# Designing a minibinder for ribosomal protein uS9m

The target is small ribosomal subunit protein uS9m from Bilateria, or possibly one domain of it.

Target sequence: KISEIPKPQIDENGKQFITTYECLRKTARADVTIRYPGTGKVTINKEHDITYFEHLQSREQILFPLLFVEQLGKFDIEANVEGGGFAGQAGAIRWGIAMGLRSFVDSDTIEKMRVAGLLTRDYRRRERKKPGQEGARRKYTWKKR

Starting binder sequence: SLIERVIRIIIRIIELIIRLAEELREAIEEGDEERAEETLDELEDSIDNLETFLQAYEYLKNQ

Computed backbone of the complex, before any changes:
């Protein structure tokens, strides 16, 4: 109704998992799977670990929901991400992890995540592309002095 | 503690924002339109990231 919390599915090894599809952050899109129990493994686009994100800030952002609920190291993360820049991709994954965690924590913890802003999608979208060049803004600003 | 780690994360995000602002200035001075656009996108995303962690900080501070 107001909030539907999906039930985790069970994989071949008996581990519980949830996949959150269409995790959007501006032009970045991610499908994020969290799996419990895990060892803290992070897989990005099938072949990369967390070092796919060069900046420490992105790595910290991705893992923050797990840190917040005190479950760091207890889940495995699998994300398929495309579009946008690395910071946007990291934000999409972070939101996807937080949404998936709703299925693994109690209702008090879900409320804590909600109040802390971890379950809020940023609805500030980039301006839609306009006729002509790419991007959210026209490039003529760069040509004016 | 958790709040101390959030503060550290916030500081690191601010450091990145400062670096991105410097890179944006350089791209504009060089006329590198593509690099400037990409840098601005990263800057906007980093600002959004900062807002998220500031909200988490305010929650934790009030506990």
């Amino acid at each position: 109704k107001i909030s539907e919390i999906p039930k985790p599915q069970i994989d071949e090894n008996g581990k519980q998992f949830i996949t959150t599809y269409e995790c959007l952050r501006k032009t970045a899109r991610a499908d994020v799977t969290i799996r419990y129990p895990g060892t803290g493994k992070v897989t990005i686009n099938k072949e990369h670990d967390i070092t796919y994100f060069e900046h420490l800030q992105s790595r910290e952002q991705i893992l923050f929901p797990l840190l917040f609920v005190e479950q760091l190291g207890k889940f495995d993360i699998e994300a398929n991400v495309e579009g946008g820049g690395f910071a946007g991709q990291a934000g999409a994954i972070r939101w996807g992890i937080a949404m998936g965690l709703r299925s693994f924590v109690d209702s008090d913890t879900i409320e804590k995540m909600r109040v802390a802003g971890l379950l809020t999608r940023d609805y500030r979208r980039r301006e839609r592309k306009k006729p002509g060049q790419e991007g959210a803004r026209r490039k003529y600003t760069w040509k004016k002095r | 503690s958790l709040i101390e780690r959030v503060i550290r994360i916030i500081i690191r995000i601010i450091e990145l924002i400062i670096r991105l602002a410097e890179e944006l200035r350089e791209a504009i001075e060089e006329g590198d339109e593509e690099r400037a656009e990409e840098t601005l996108d990263e800057l906007e995303d980093s600002i959004d990231n900062l807002e998220t962690f500031l909200q988490a900080y305010e929650y934790l501070k009030n506990q």

All structures and binding effects described here are computed predictions that have not been tested by experiment.

## The surface around target F64 and F68

What does E42->R/Y59->D do to the starting binder, the initial baseline? Both positions lie in helix 2, where E42 grazes target A87 and Y59 rests against target F68, K112, V115 and A116.

The modelled interaction gets weaker, and the mutant has no reliable placement on the target. Trading an aromatic ring for a short, charged side chain probably suits this largely nonpolar patch poorly, but the charge reversal at binder position 42 may also contribute.

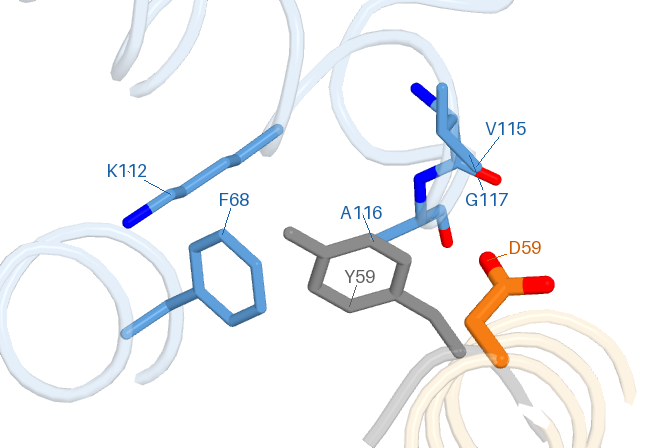
Y59->D, overlaid on the earlier design's pose near target F68, K112, V115 and A116, with the old side chain gray, the new one orange and target residues blue. Dashes in these pictures mark polar contacts in a single prediction; the description keeps to bonds found in a majority of the models.

In binder helix 1, L2 touches target L67 and F68, and V6 touches target F64. How does L2->F/V6->F fare?

The predicted effect is negative, and the binding arrangement becomes uncertain. Both substitutions remain hydrophobic, so the likely problem is the bulk or shape of one or both rings.

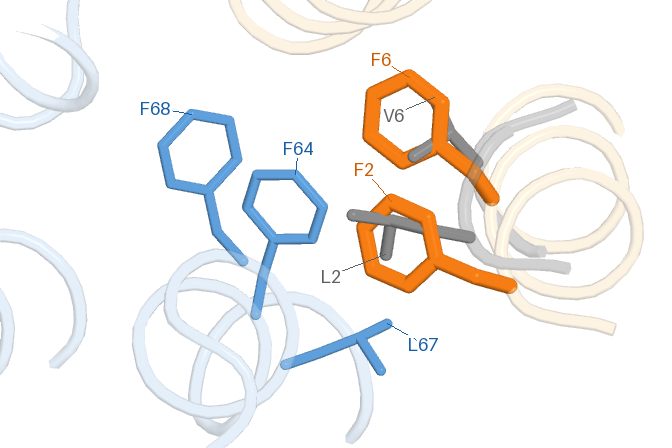
L2->F/V6->F beside target F64, L67 and F68.

What happens with Y59->H alone, at the binder position facing target F68, K112, V115 and A116?

The modelled interaction weakens, with no dependable pose to inspect. This mutant isolates position 59, and it suggests that the smaller, more polar histidine ring cannot cover the patch as tyrosine does. The starting design remains the baseline.

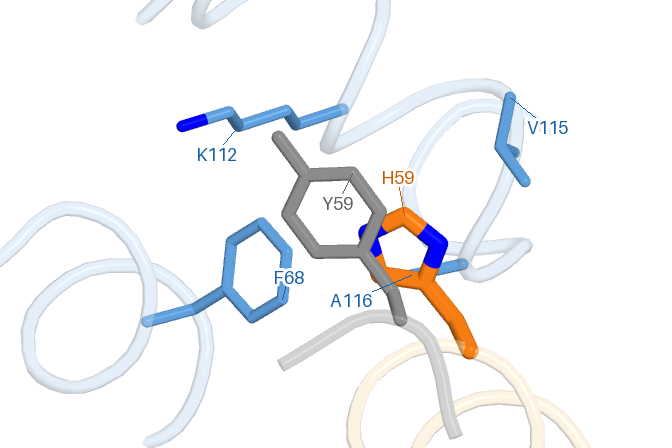
Y59->H with target F68, K112, V115 and A116.

## Helix 1 and the end of helix 2

Binder I28, late in helix 1, lies against target W142. What follows from I28->P?

The predicted effect is neutral, so the baseline stays. P28 makes no lasting target contact, which suggests that the contact with W142 contributes little. Proline disrupts helices, but a disturbance here may leave the main interface intact.

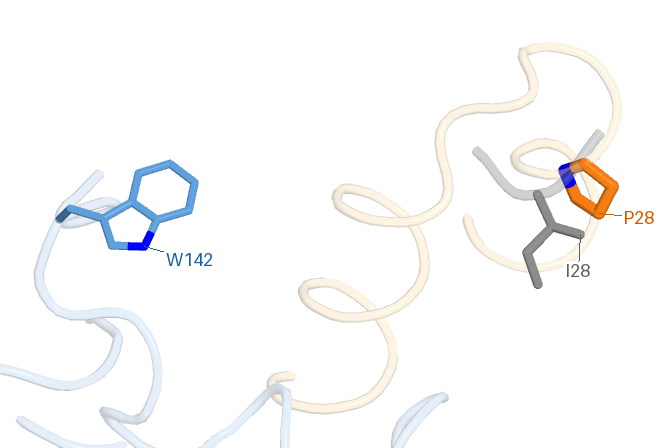
I28->P and target W142.

Binder R12, in helix 1, touches target L56, Q57 and E60, with a backbone hydrogen bond to Q57 and a salt bridge to E60. What does R12->G do?

The modelled interaction gets much stronger, and this mutant becomes the baseline. G12 only brushes target Q57, but binder I9 gains contacts with target Q61 and F64, and binder E42 with target G85. Removing the long side chain may let both helices settle more favorably. A residue with many contacts can still hinder the overall fit.

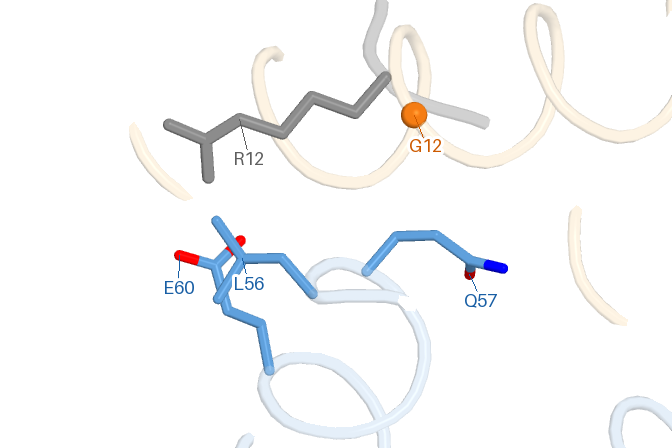
R12->G near target L56, Q57 and E60.

Near the end of helix 2, binder L60 skims target F68. Does L60->V matter?

The modelled interaction is about unchanged, and the substitution is not kept. V60 has the same slight contact, while binder A56 now meets target F64. Position 60 seems too peripheral for this size difference to count.

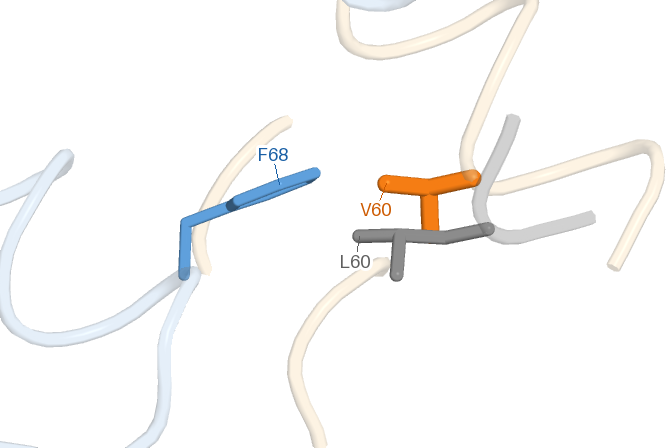
L60->V beside target F68.

## Contacts across both helices

Binder L2 now sits against target F64, L67 and F68. Binder E42 touches target G85 and A87 and hydrogen-bonds to the backbone of F86 and A87. What is the result of L2->Y/E42->I?

The predicted effect is strongly negative, and no trustworthy complex emerges. Isoleucine cannot make the side-chain hydrogen bonds of glutamate, and tyrosine may crowd the hydrophobic patch. Either could be responsible, and neither is carried forward.

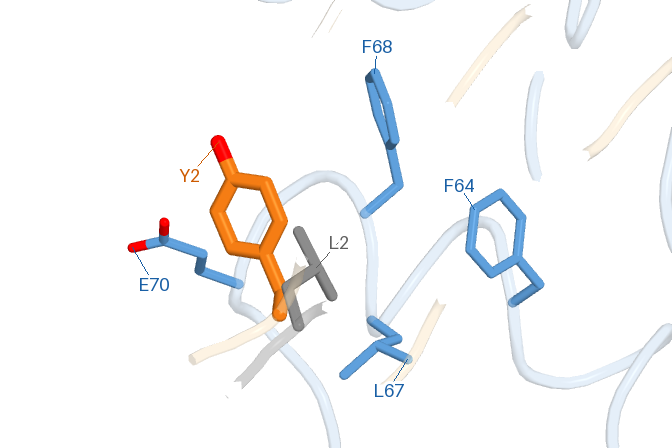
L2->Y among target F64, L67, F68 and E70.

How does I9->N/D41->Q compare with the baseline, where binder I9 in helix 1 contacts target E60, Q61 and F64, and binder D41 in helix 2 just reaches target K26?

The modelled interaction gets much weaker, so the baseline holds. N9 only grazes target Q57, E60 and Q61. Q41 hydrogen-bonds to target T27 and binder A56 meets target F64, but binder N49 loses its hydrogen bond to target R94. Lost hydrophobic packing at position 9 is a plausible cause, though the pair does not isolate it.

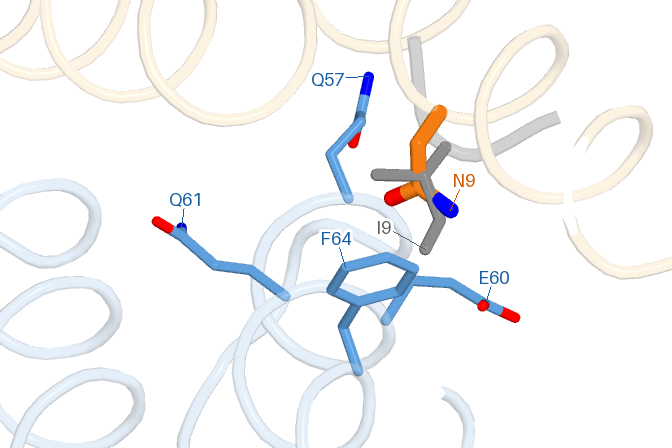
I9->N with target Q57, E60, Q61 and F64.

Binder L16, in helix 1, lightly touches target H55 and Q57, while binder D45, in helix 2, lies against target A87 and G88. What does L16->E/D45->A bring?

The predicted effect is positive, and both substitutions enter the baseline. E16 hydrogen-bonds to target Q57, and A45 keeps the A87 contact. Binder I13 reaches target Q61, and binder E42 adds hydrogen bonds to the backbone of target G85 and G88, although binder N49 loses one to target R25. The gain may come from the new polar contact at position 16, a closer fit of E42 to the loop, or both.

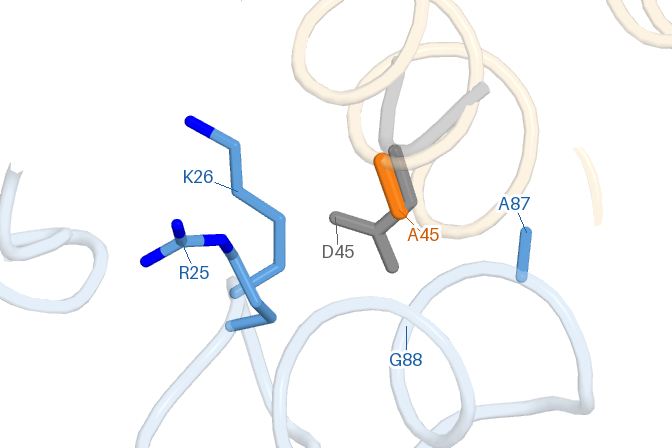
D45->A near target R25, K26, A87 and G88.

## The first turns of helix 1

Binder R8 forms a salt bridge with target E60. What happens with R8->K?

The modelled interaction stays about the same, and R8 is retained. Lysine keeps the positive charge but has no persistent target contact, so this bridge is probably worth little, as is common for salt bridges exposed to water.

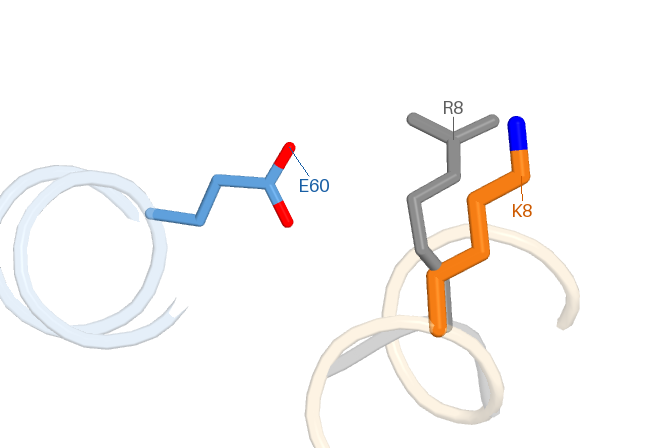
R8->K and target E60.

What is the effect of V6->A, given that binder V6 rests on target F64?

It is predicted to be neutral, leaving the baseline as it is. A6 still touches F64, so a small nonpolar side chain appears sufficient here.

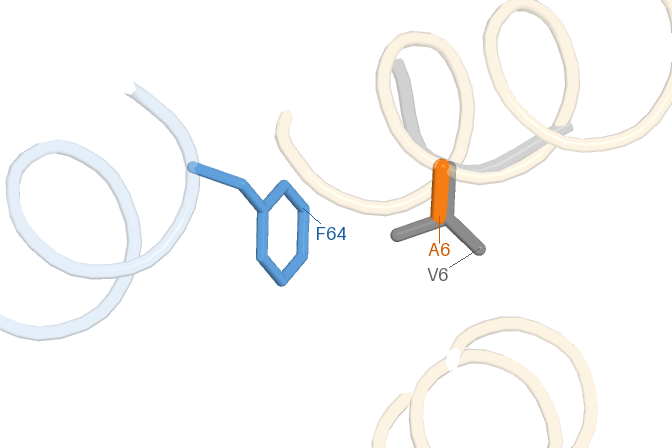
V6->A beside target F64.

Binder R5 leans on the nonpolar target L67. How does R5->I fare?

The modelled strength hardly moves, and the substitution is set aside. I5 also contacts L67, and binder D48 gains a contact with target K26. The hydrocarbon stem of arginine may already supply the packing that isoleucine offers.

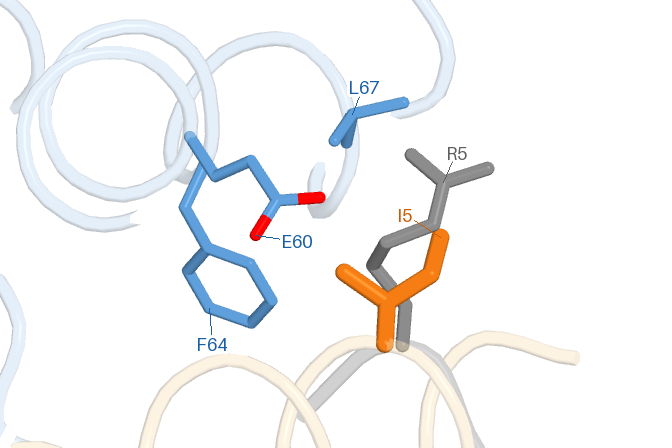
R5->I with target E60, F64 and L67.

## Helix 2 and the target loops

Binder A45 touches target A87. What does A45->E do?

The predicted effect is neutral, and alanine stays. E45 contacts target R25, A87 and G88, forming a salt bridge with R25 and hydrogen bonds with R25 and the K26 backbone. Binder D41 and N49 gain polar contacts with target K26 and R25, respectively. However, binder E42 loses its packing against target A87 and its hydrogen bonds to F86 and G88. These changes may cancel, and negative charge at position 45 does not seem harmful in itself.

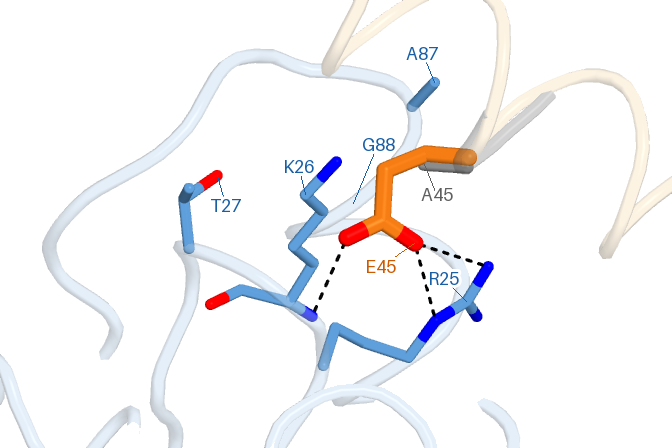
A45->E among target R25, K26, T27, A87 and G88.

Binder Q55 hydrogen-bonds to the backbone of target V115 and touches A116 and G117, while binder A56 shares a backbone hydrogen bond with target A116. What follows from Q55->E/A56->I?

The modelled interaction is essentially unchanged, and neither substitution is kept. I56 packs against target F64, A116 and L118, but E55 only skims A116 and G117. Binder R8 also loses its salt bridge to target E60, and binder T52 its hydrogen bond to target R94. Added hydrophobic packing may offset the lost polar contacts.

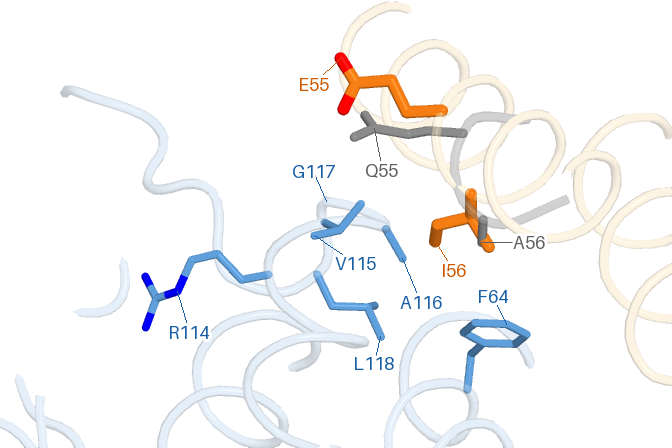
Q55->E/A56->I near target F64, V115, A116, G117 and L118.

Does L60->S, which puts a polar group where binder L60 brushes target F68, alter the prediction?

The predicted effect is negligible, and leucine remains. S60 has no regular target contact. Together with the valine mutant, this suggests that position 60 contributes little.

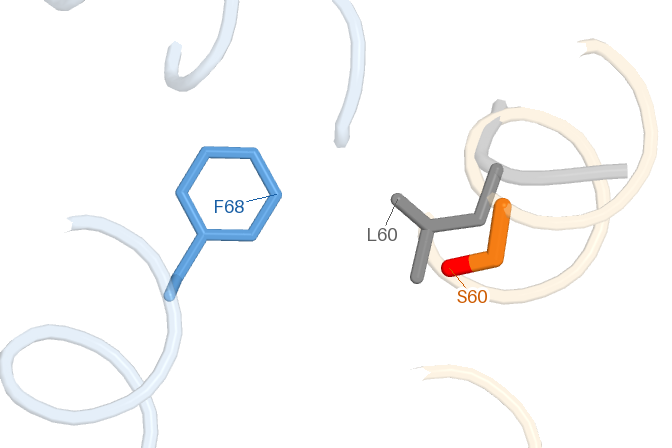
L60->S and target F68.

Binder E16 hydrogen-bonds to target Q57, and binder E42 to the backbone of target G85, F86, A87 and G88. How does E16->I/E42->R fare?

The modelled interaction gets weaker, and the mutant is dropped. I16 touches target H55 instead, R42 only grazes G85 and A87, and binder I13 loses target Q61. The loop probably presents backbone NH groups, which suit a carboxylate better than arginine, itself a hydrogen-bond donor. The lost bond to Q57 may also count.

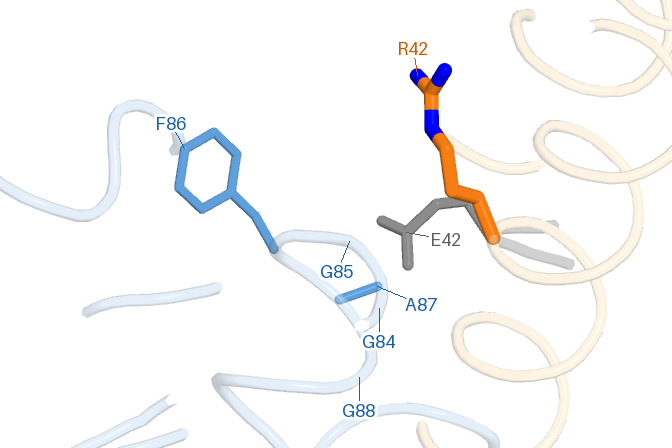
E42->R beside target G84, G85, F86, A87 and G88.

What does A56->T do, where the binder backbone hydrogen-bonds to that of target A116?

The predicted effect is neutral, so A56 stays. T56 preserves that bond, adds another to the A116 backbone and touches target F64. These extra contacts do not explain the lack of a gain.

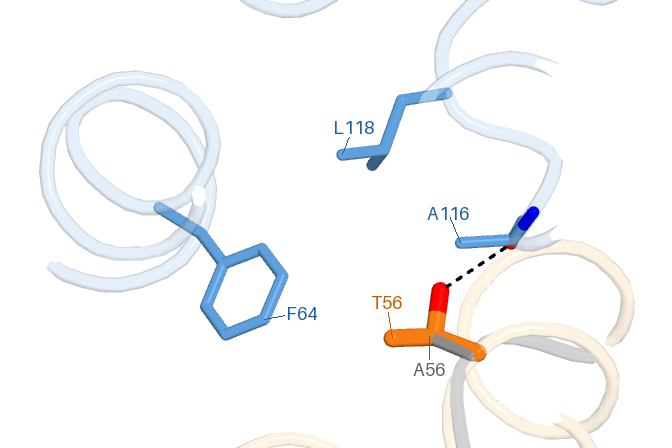
A56->T with target F64, A116 and L118.

Binder E42 bonds to the target backbone from G85 to G88, and binder Y59 covers target F68, K112, V115 and A116. What is the result of E42->L/Y59->Q?

The modelled interaction becomes far weaker, and the baseline stands. The mutant cannot be placed with any certainty. Leucine lacks the carboxylate and glutamine lacks the ring, so two separate anchors are probably disturbed, in unknown proportions.

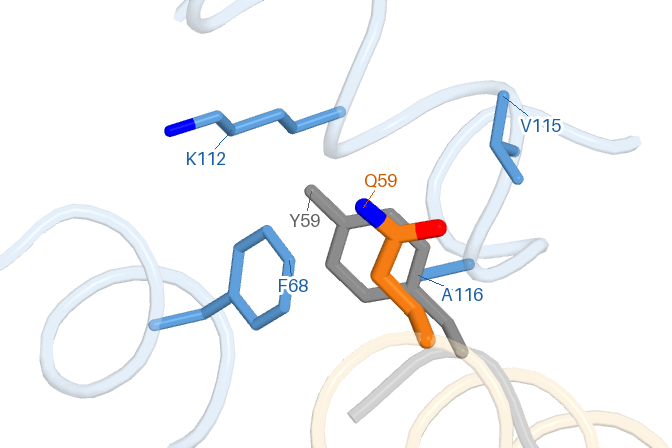
Y59->Q near target F68, K112, V115 and A116.

Binder E38, in helix 2, has no stable target contact, while E42, a turn away, bonds to the target G85 to G88 loop. What happens with E38->F/E42->D?

The predicted effect is positive, and this mutant becomes the baseline. F38 lies against target G84 and G85, and D42 keeps the loop hydrogen bonds. Binder E16, R19 and D41 gain contacts with target A87, H55 and T27, respectively, while binder I13 loses target Q61 and binder A45 loses target A87. Glycines leave backbone exposed for a flat ring, and the shorter acid may draw the helix closer, but neither substitution can be credited alone.

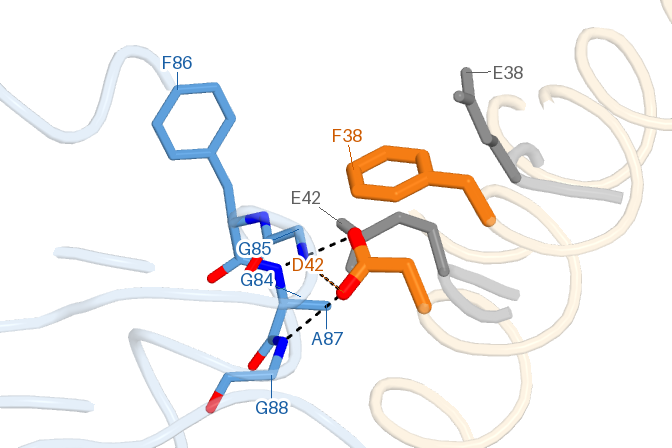
E38->F/E42->D along target G84, G85, F86, A87 and G88.

## The whole interface

This last baseline is the best design overall. It carries R12->G/L16->E/E38->F/E42->D/D45->A, and its confidently modelled interaction is much stronger than that of the start.

Final binder sequence: SLIERVIRIIIGIIEEIIRLAEELREAIEEGDEERAEFTLDDLEASIDNLETFLQAYEYLKNQ

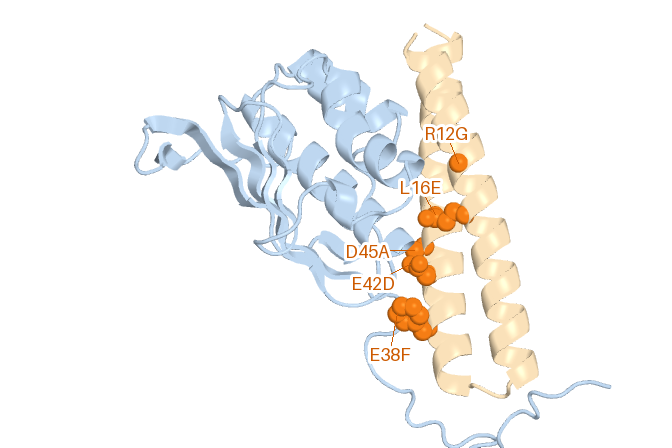
The final complex, with the target pale blue, the binder pale orange and side chains that differ from the start as orange spheres.

The predictions favor nonpolar packing around target F64, L67 and F68, supplied by aliphatic binder residues at positions 2 and 9 and by tyrosine at 59. They also favor a carboxylate at binder position 42 facing the target G85 to G88 backbone, a hydrogen-bonding glutamate at 16 and an aromatic ring at 38. Glycine at binder position 12 is strongly preferred to arginine. Of these preferences, only those at 12 and 59 rest on single substitutions.

Binder positions 5, 6, 8, 28, 45, 56 and 60 each accept at least one replacement with little predicted effect. The models favor avoiding histidine or nonaromatic polar residues at 59 and, judging from paired substitutions, large rings at 2 and 6, asparagine at 9, and hydrophobic or positive side chains at 42.